# Nanobody design against an ArsR/SmtB transcription factor

The target was an ArsR/SmtB family transcription factor from Actinomycetes.

Target sequence: MRRKHEHPDLADVQLTDVTAALSDPIRVGLMRVLADGVERGWSALQVPVGKSTQSHHLAVLRAAGLIRTREEGTRCYVVTRSAEVERRFPALLRSVLAAAGRDDVGADVWIKETAPRAG

Starting nanobody, numbered sequentially along the chain: QVQLVESGGGLVQAGGSLRLSCAASGFTISNVLMYWYRQAPGKEREWVAAIEPSWSSKEYADSVKGRFTISRDNAKNTVYLQMNSLKPEDTAVYYCYVFFGREYWGQGTQVTVSA

The two are predicted to dock like this:
Amino acid sequence: MRRKHEHPDLADVQLTDVTAALSDPIRVGLMRVLADGVERGWSALQVPVGKSTQSHHLAVLRAAGLIRTREEGTRCYVVTRSAEVERRFPALLRSVLAAAGRDDVGADVWIKETAPRAG
Amino acid sequence: QVQLVESGGGLVQAGGSLRLSCAASGFTISNVLMYWYRQAPGKEREWVAAIEPSWSSKEYADSVKGRFTISRDNAKNTVYLQMNSLKPEDTAVYYCYVFFGREYWGQGTQVTVSA
């Protein structure tokens, strides 16, 4: 029954909003670790900065339409909007993340513990 | 060893239907964002559809909306693309794609739609 927060309609997001959001290595790293589409709690995201700076980065990504956040009680969760972004800006996010992987951009961001694996 | 293997392609007349399958191994698809792309001869690979882990969220390219349906079967670790009302311009190699630490592409399956 919990409602999601309002997020920008991607039709209203400018290309430059997206590229500005992706101009920081920590935000690129966040998008890389979220790229599998798994919804994660904010505490699972490990960034090499303090919590207030982490919150700022997530807010920038949300305002650019790259992620969706929701609150459930005292917990906050985050998930990529990559499929919607691909529809709005074909190839853009995918190409940035592929290049980031090759150049190791955002490698200090990681996910603490996670999805079960099929044996 | 993340691996994606597409199947179900073939030759079909315009107006017909096909169902493509993408069998995944090396990871569990249940909570992972999965995509279909296609590439016609001489053209760049283009996005077709995506299925998000957040329940029932699906996105489609405008050129296939209303005709194609993406779905998944978690028990079989397989993603599907149901293609209805096929047109000659749907002729392409169809690829399954996932970003799971890095990009992974399947080998592709050929779909040919004759007039």

All structures and effects below come from computational prediction, and real binding may differ.

## CDR2 and CDR3 against the target's helices

Step 1 combined E52W and E103G, and was predicted to impair binding severely. In the parent, the binder's E52 lay near the like-charged target E84, while its E103 formed a salt bridge with target R94 and rested against A98. The variant could not be placed reliably. Glycine cannot keep that bridge, which may have outweighed any relief from repulsion.

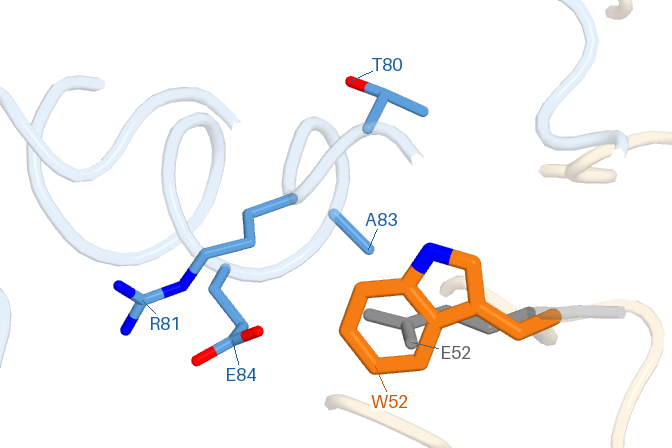
E52W overlaid on the parent's pose near target T80, A83 and E84, with the old side chain gray, the new one orange and target residues blue. Here and below, any dashes link polar atoms that lie close in one sampled model; some don't hold up in repeat predictions, and the text doesn't count them.

Step 2 (A50L, E52K, Y97R, E103L) ranked far lower and gave no dependable complex. Lysine could in principle complement target E84, but leucine added bulk where the binder's A50 met target A83. The binder's Y97 and E103 had both engaged target R94, and their replacements offered it a like charge and no salt bridge.

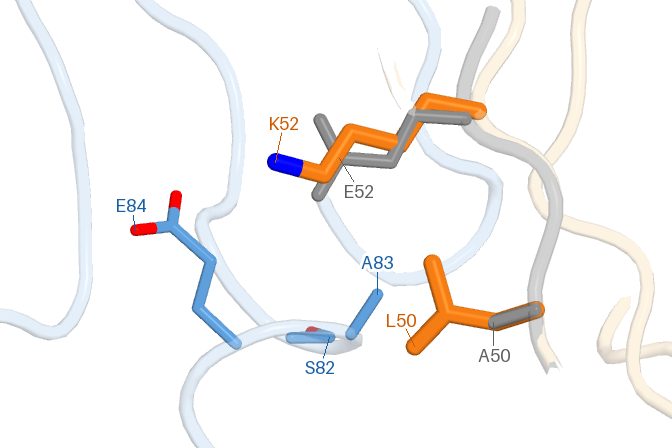
E52K and A50L on the parent's pose, beside target S82, A83 and E84.

In step 3, L33V, Y35G, E59R and F99L were expected to hurt greatly. The binding mode became uncertain. The binder's E59 had bridged to target R87, which arginine would repel. The other mutations shrank side chains, including F99, which had covered target A35 and L97.

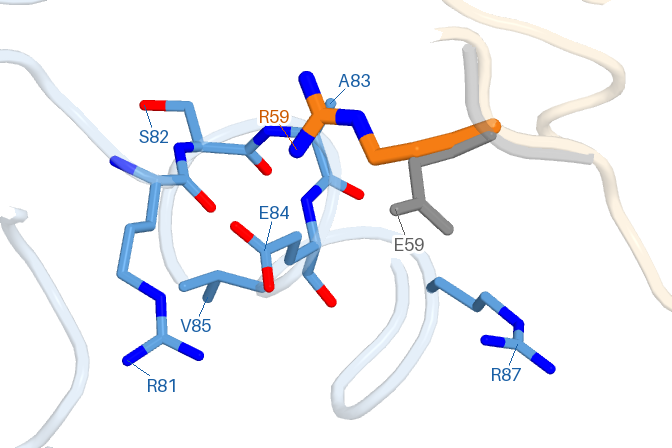
E59R superposed on the parent's pose, with target A83, E84 and R87.

Step 4 introduced F99W and G101N, which were predicted to boost binding. Tryptophan kept phenylalanine's contacts with target A35 and L97, reached A98 and hydrogen-bonded to the backbone of target R32. The binder's L33 also settled against target G37. Position 101 made no lasting contact before or after, so the likelier cause was the indole, with its broader surface and NH donor. This design became the parent.

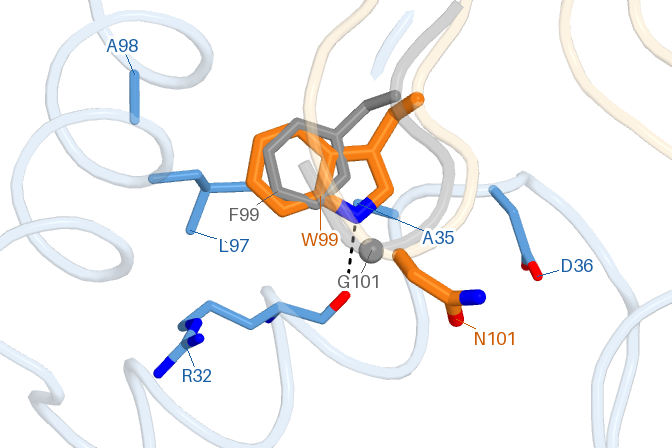
F99W and G101N, shown with target R32, A35, L97 and A98.

## CDR1 and its neighbors along the target's D36 loop

Step 5, with F27I, E52I, Y97L and F100W, ranked much lower. No trustworthy pose emerged. The binder's F27 and F100 had not engaged the target steadily, though they may have shaped their loops. Y97L removed the aromatic ring from beside target R94, and E52I put a hydrophobic group near target E84.

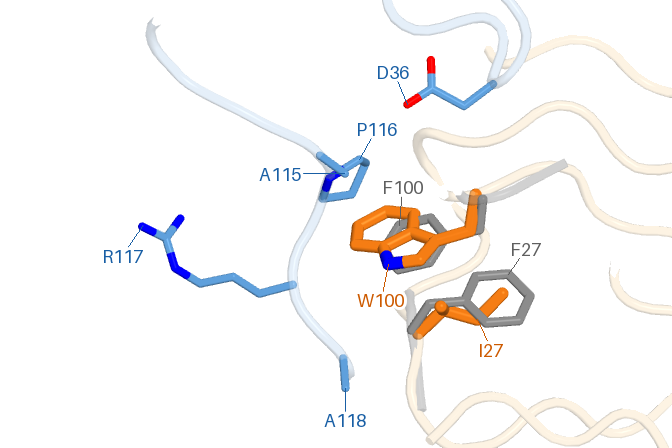
F100W and F27I laid over the parent's pose, near target D36 and A115 to A118.

Step 6 made N31K, V32Y, E52R and F100I, and was predicted to diminish binding sharply. Yet the new contacts looked favorable. The binder's R52 formed a salt bridge with target E84, its Y32 extended valine's contact with target D36 to V38, and its Y35 gained a hydrogen bond to target S82. Positions 31 and 100 stayed peripheral. These contacts did not explain the loss.

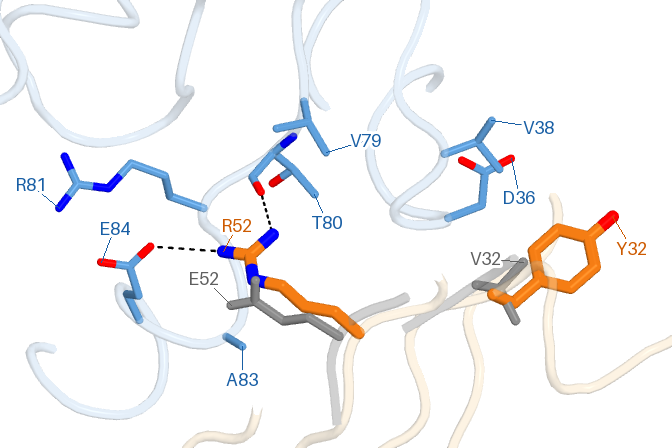
V32Y and E52R with target D36, V38 and E84.

T28I, A50G, S54E and Y97F, tested in step 7, were expected to hurt substantially, and left the docking unresolved. The binder's T28 and S54 had no persistent target contact. A50G removed the methyl group touching target A83, and Y97F removed the hydroxyl from the ring beside target R94. Either loss could have mattered.

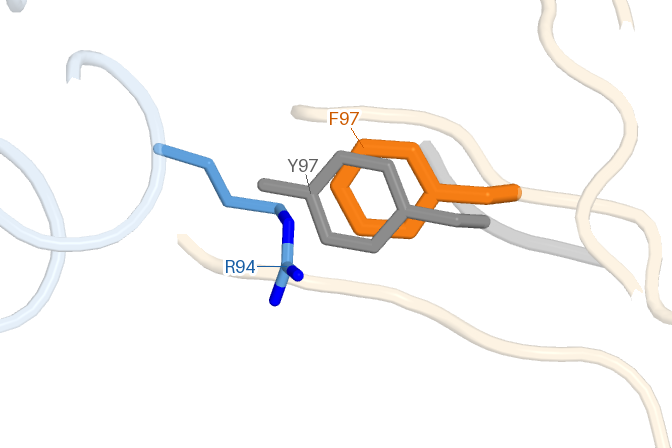
Y97F next to target R94.

Step 8 brought together N31K, V32Y, S54V and F100I, and was predicted to improve binding. The binder's Y32 again spanned target D36 and V38, plausibly because a ring covers more of this loop than valine. Its K31 and I100 only grazed the target, V54 made no steady contact, and L33 lost its contact with target G37. Step 6 differed only in having E52R instead of S54V, so arginine probably cost more than its salt bridge gave, although valine may also have helped. All four mutations were carried forward.

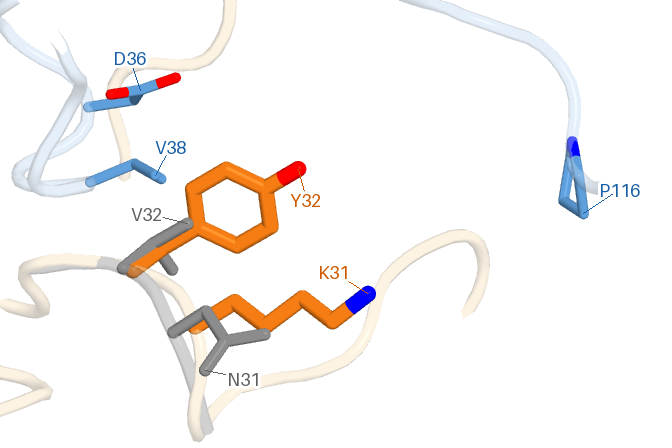
V32Y and N31K alongside target D36, V38 and P116.

Step 9 (K31L, Y32N, P53E, E59I) ranked far lower, with no convincing placement. Asparagine gave up the ring lying across target D36 and V38. P53E put an acid where proline had touched target G37, in an already acidic loop, and E59I removed a salt bridge partner for target R87.

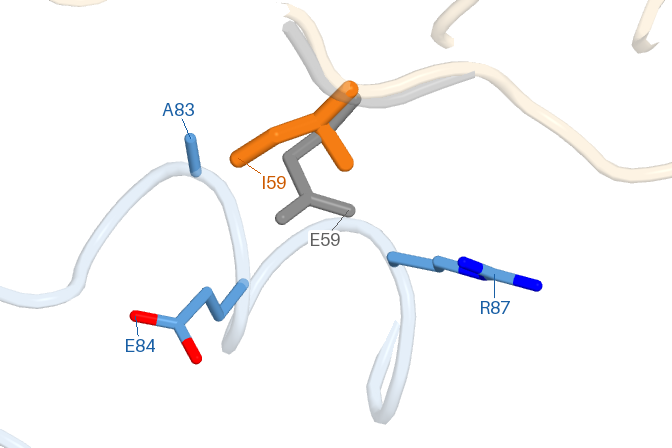
E59I set on the parent's pose, facing target A83, E84 and R87.

In step 10, K31I and Y97F were predicted to impair binding heavily. The binder's I31 lay against target P116, whereas lysine had brushed D36 and V38. Its F97 still met target R94. Losing a positive charge near the acidic loop or losing the tyrosine hydroxyl may have been responsible, but the contacts did not settle which.

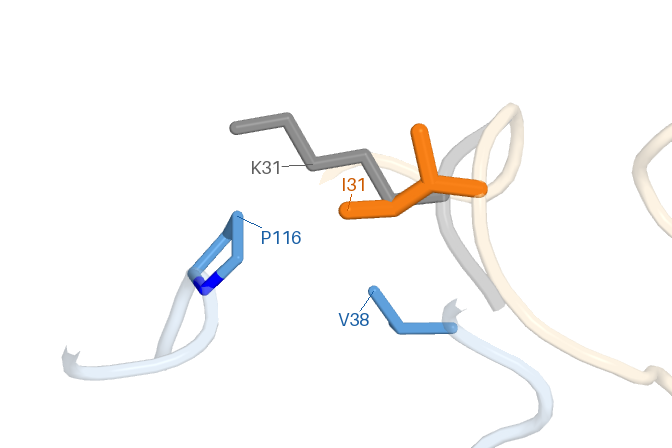
K31I with target V38 and P116.

Step 11 tried L33E, E52W, P53T and E59F, which were expected to hurt badly. The complex was poorly defined. The binder's L33 had made a backbone-to-backbone hydrogen bond with target D36. Glutamate could keep such a bond in principle, but would bring like charges together. The CDR2 mutations meanwhile replaced the proline at target G37 and the acids near target E84 and R87.

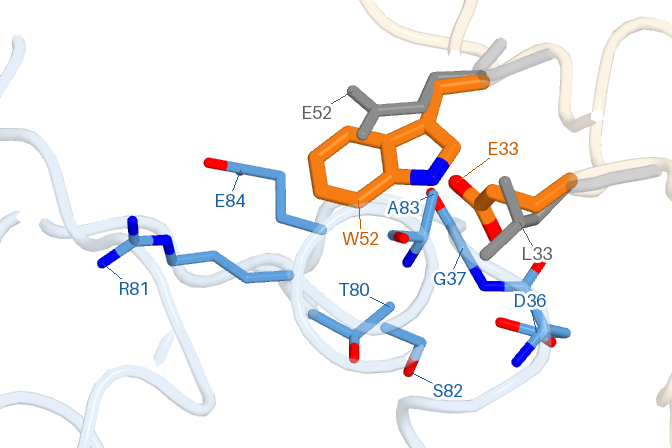
L33E and E52W overlaid on the parent's pose, near target D36, G37, A83 and E84.

A large drop in binding was predicted for step 12: Y32R, L33R, E59D and W99I. Arginines might seem suited to target D36, but no credible pose resulted. The binder lost its aromatic cover at positions 32 and 99, along with tryptophan's hydrogen bond to target R32. The shorter D59 may also have fallen short of target R87.

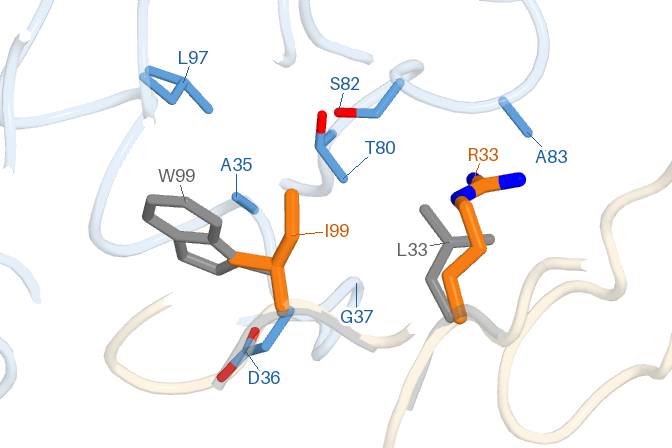
L33R and W99I on the parent's pose, among target A35, D36, G37 and L97.

## The CDR2 loop and the flanking contacts

Step 13, comprising E52G, P53A, W55T and N101G, ranked lower. The binder's G52 no longer placed a charge near target E84, and A53 touched target G37 more lightly than proline had. Positions 55 and 101 had no stable contact either way. Removing the apparent repulsion thus brought no net gain, perhaps because the glycines loosened their loops.

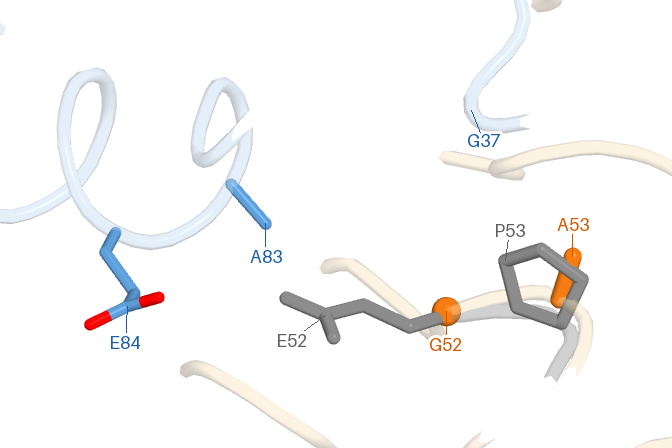
E52G and P53A beside target G37, A83 and E84.

In step 14, K31R, Y35F, E59D and Y97R were predicted to diminish binding greatly, and the pose was unreliable. The first three were conservative, although aspartate shortened the reach toward target R87. Y97R was more drastic, setting a positive charge against target R94 where a ring had been.

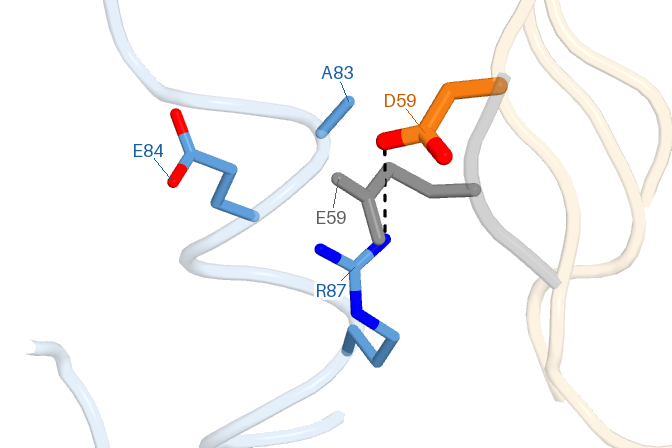
E59D with target A83, E84 and R87.

Step 15 paired L33H with W99G and ranked far lower. The nanobody had no well-defined position. Glycine removed the whole side chain that had engaged target R32, A35, L97 and A98, a plausible cause by itself. The effect of a polar ring at binder position 33, beside target D36, could not be separated from it.

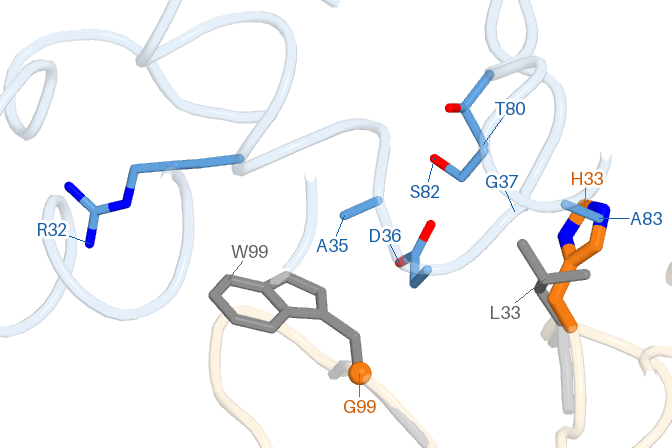
L33H and W99G superposed on the parent's pose, with target R32, A35, D36 and G37.

Y32R, A50T, P53F and Y97D made up step 16 and were expected to hurt considerably. Again the docking was uncertain. The binder's D97 could in theory pair with target R94, but it gave up the flat tyrosine surface, as Y32R did at target D36 and V38. Threonine and phenylalanine may also have crowded target A83 and G37.

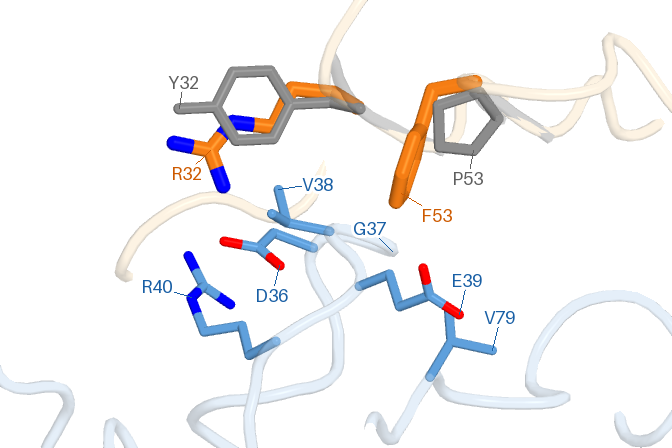
P53F and Y32R laid over the parent's pose, along target D36 to R40.

Step 17 combined I29V, S30R, P53A and W55D, and was expected to help. Binder positions 29, 30 and 55 had no sustained target contact before or after. Its A53 only skimmed target G37, while its Y35 now rested against target A83. The gain may have come from a subtle reseating of the loops, with no single mutation identifiable as the cause. P53A, also present in step 13, was evidently tolerable here. This variant became the parent.

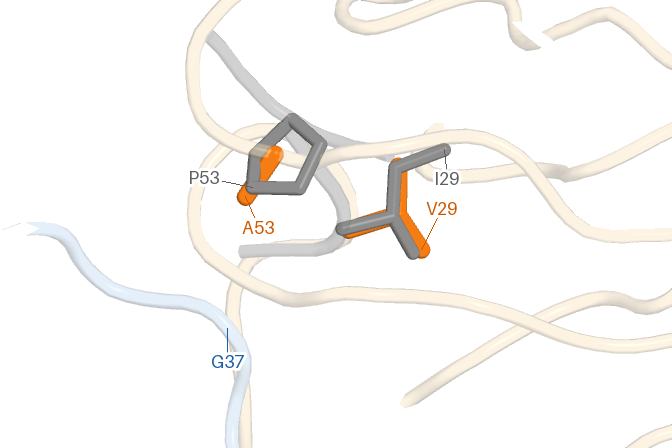
P53A and I29V, shown with target G37.

Step 18 (A50G, A53S, V54K, E103Q) was predicted to impair binding strongly and yielded no reliable complex. All four binder positions had touched the target only lightly: 50 at A83, 53 and 54 around G37, and 103 at R94 and A98. Those contacts did not explain so large a loss, though neutralizing an acid near target R94 may have contributed.

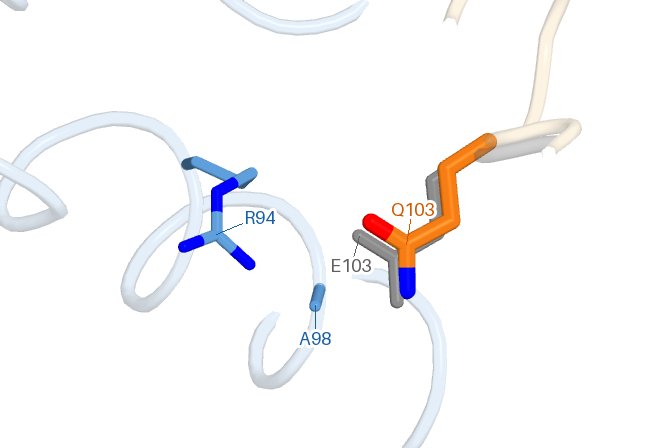
E103Q near target R94 and A98.

## The resulting design and the target's preferences

The step 17 design was the best overall and ranked far higher than the start, with a confidently modelled interface. It carried I29V, S30R, N31K, V32Y, P53A, S54V, W55D, F99W, F100I and G101N.

Final sequence: QVQLVESGGGLVQAGGSLRLSCAASGFTVRKYLMYWYRQAPGKEREWVAAIEAVDSSKEYADSVKGRFTISRDNAKNTVYLQMNSLKPEDTAVYYCYVWINREYWGQGTQVTVSA

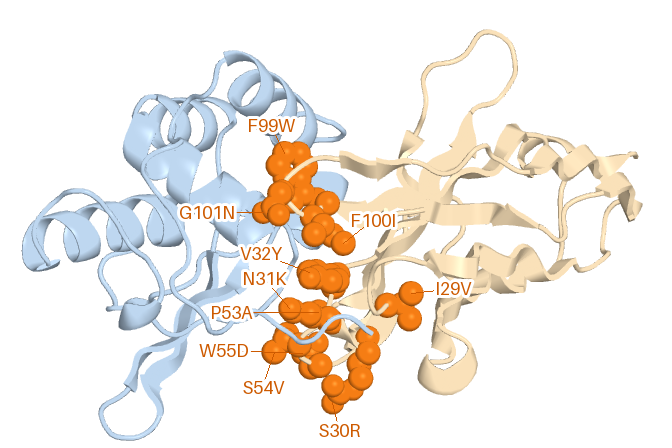
The final complex, with the target pale blue, the binder pale orange and side chains that differ from the start as orange spheres.

The predictions favored aromatic side chains at the main contact points. Binder position 99 suited tryptophan, which covered target A35, D36, L97 and A98 and hydrogen-bonded to the R32 backbone. Position 32 suited tyrosine across target D36 and V38, with the binder's K31 also on V38 and L33 holding the D36 backbone.

Target R94 was surrounded by the binder's Y37, Y97 and W105, with Y37 hydrogen-bonding to both R94 and E86. The rest of the framework contact was never mutated: W47 lay against target E86 and R87, and D62 formed a salt bridge with R87.

The predictions also favored keeping a small alanine at binder position 50 and glutamates at 52, 59 and 103, even though E52 and E59 sat near target E84. Every variant replacing one of these, L33 or Y97 ranked lower, as did every variant shrinking position 99, though always alongside other mutations. On that evidence, avoid stripping the aromatic contacts, placing positive charge against target R87 or R94, or reversing a charge merely to gain a salt bridge with E84.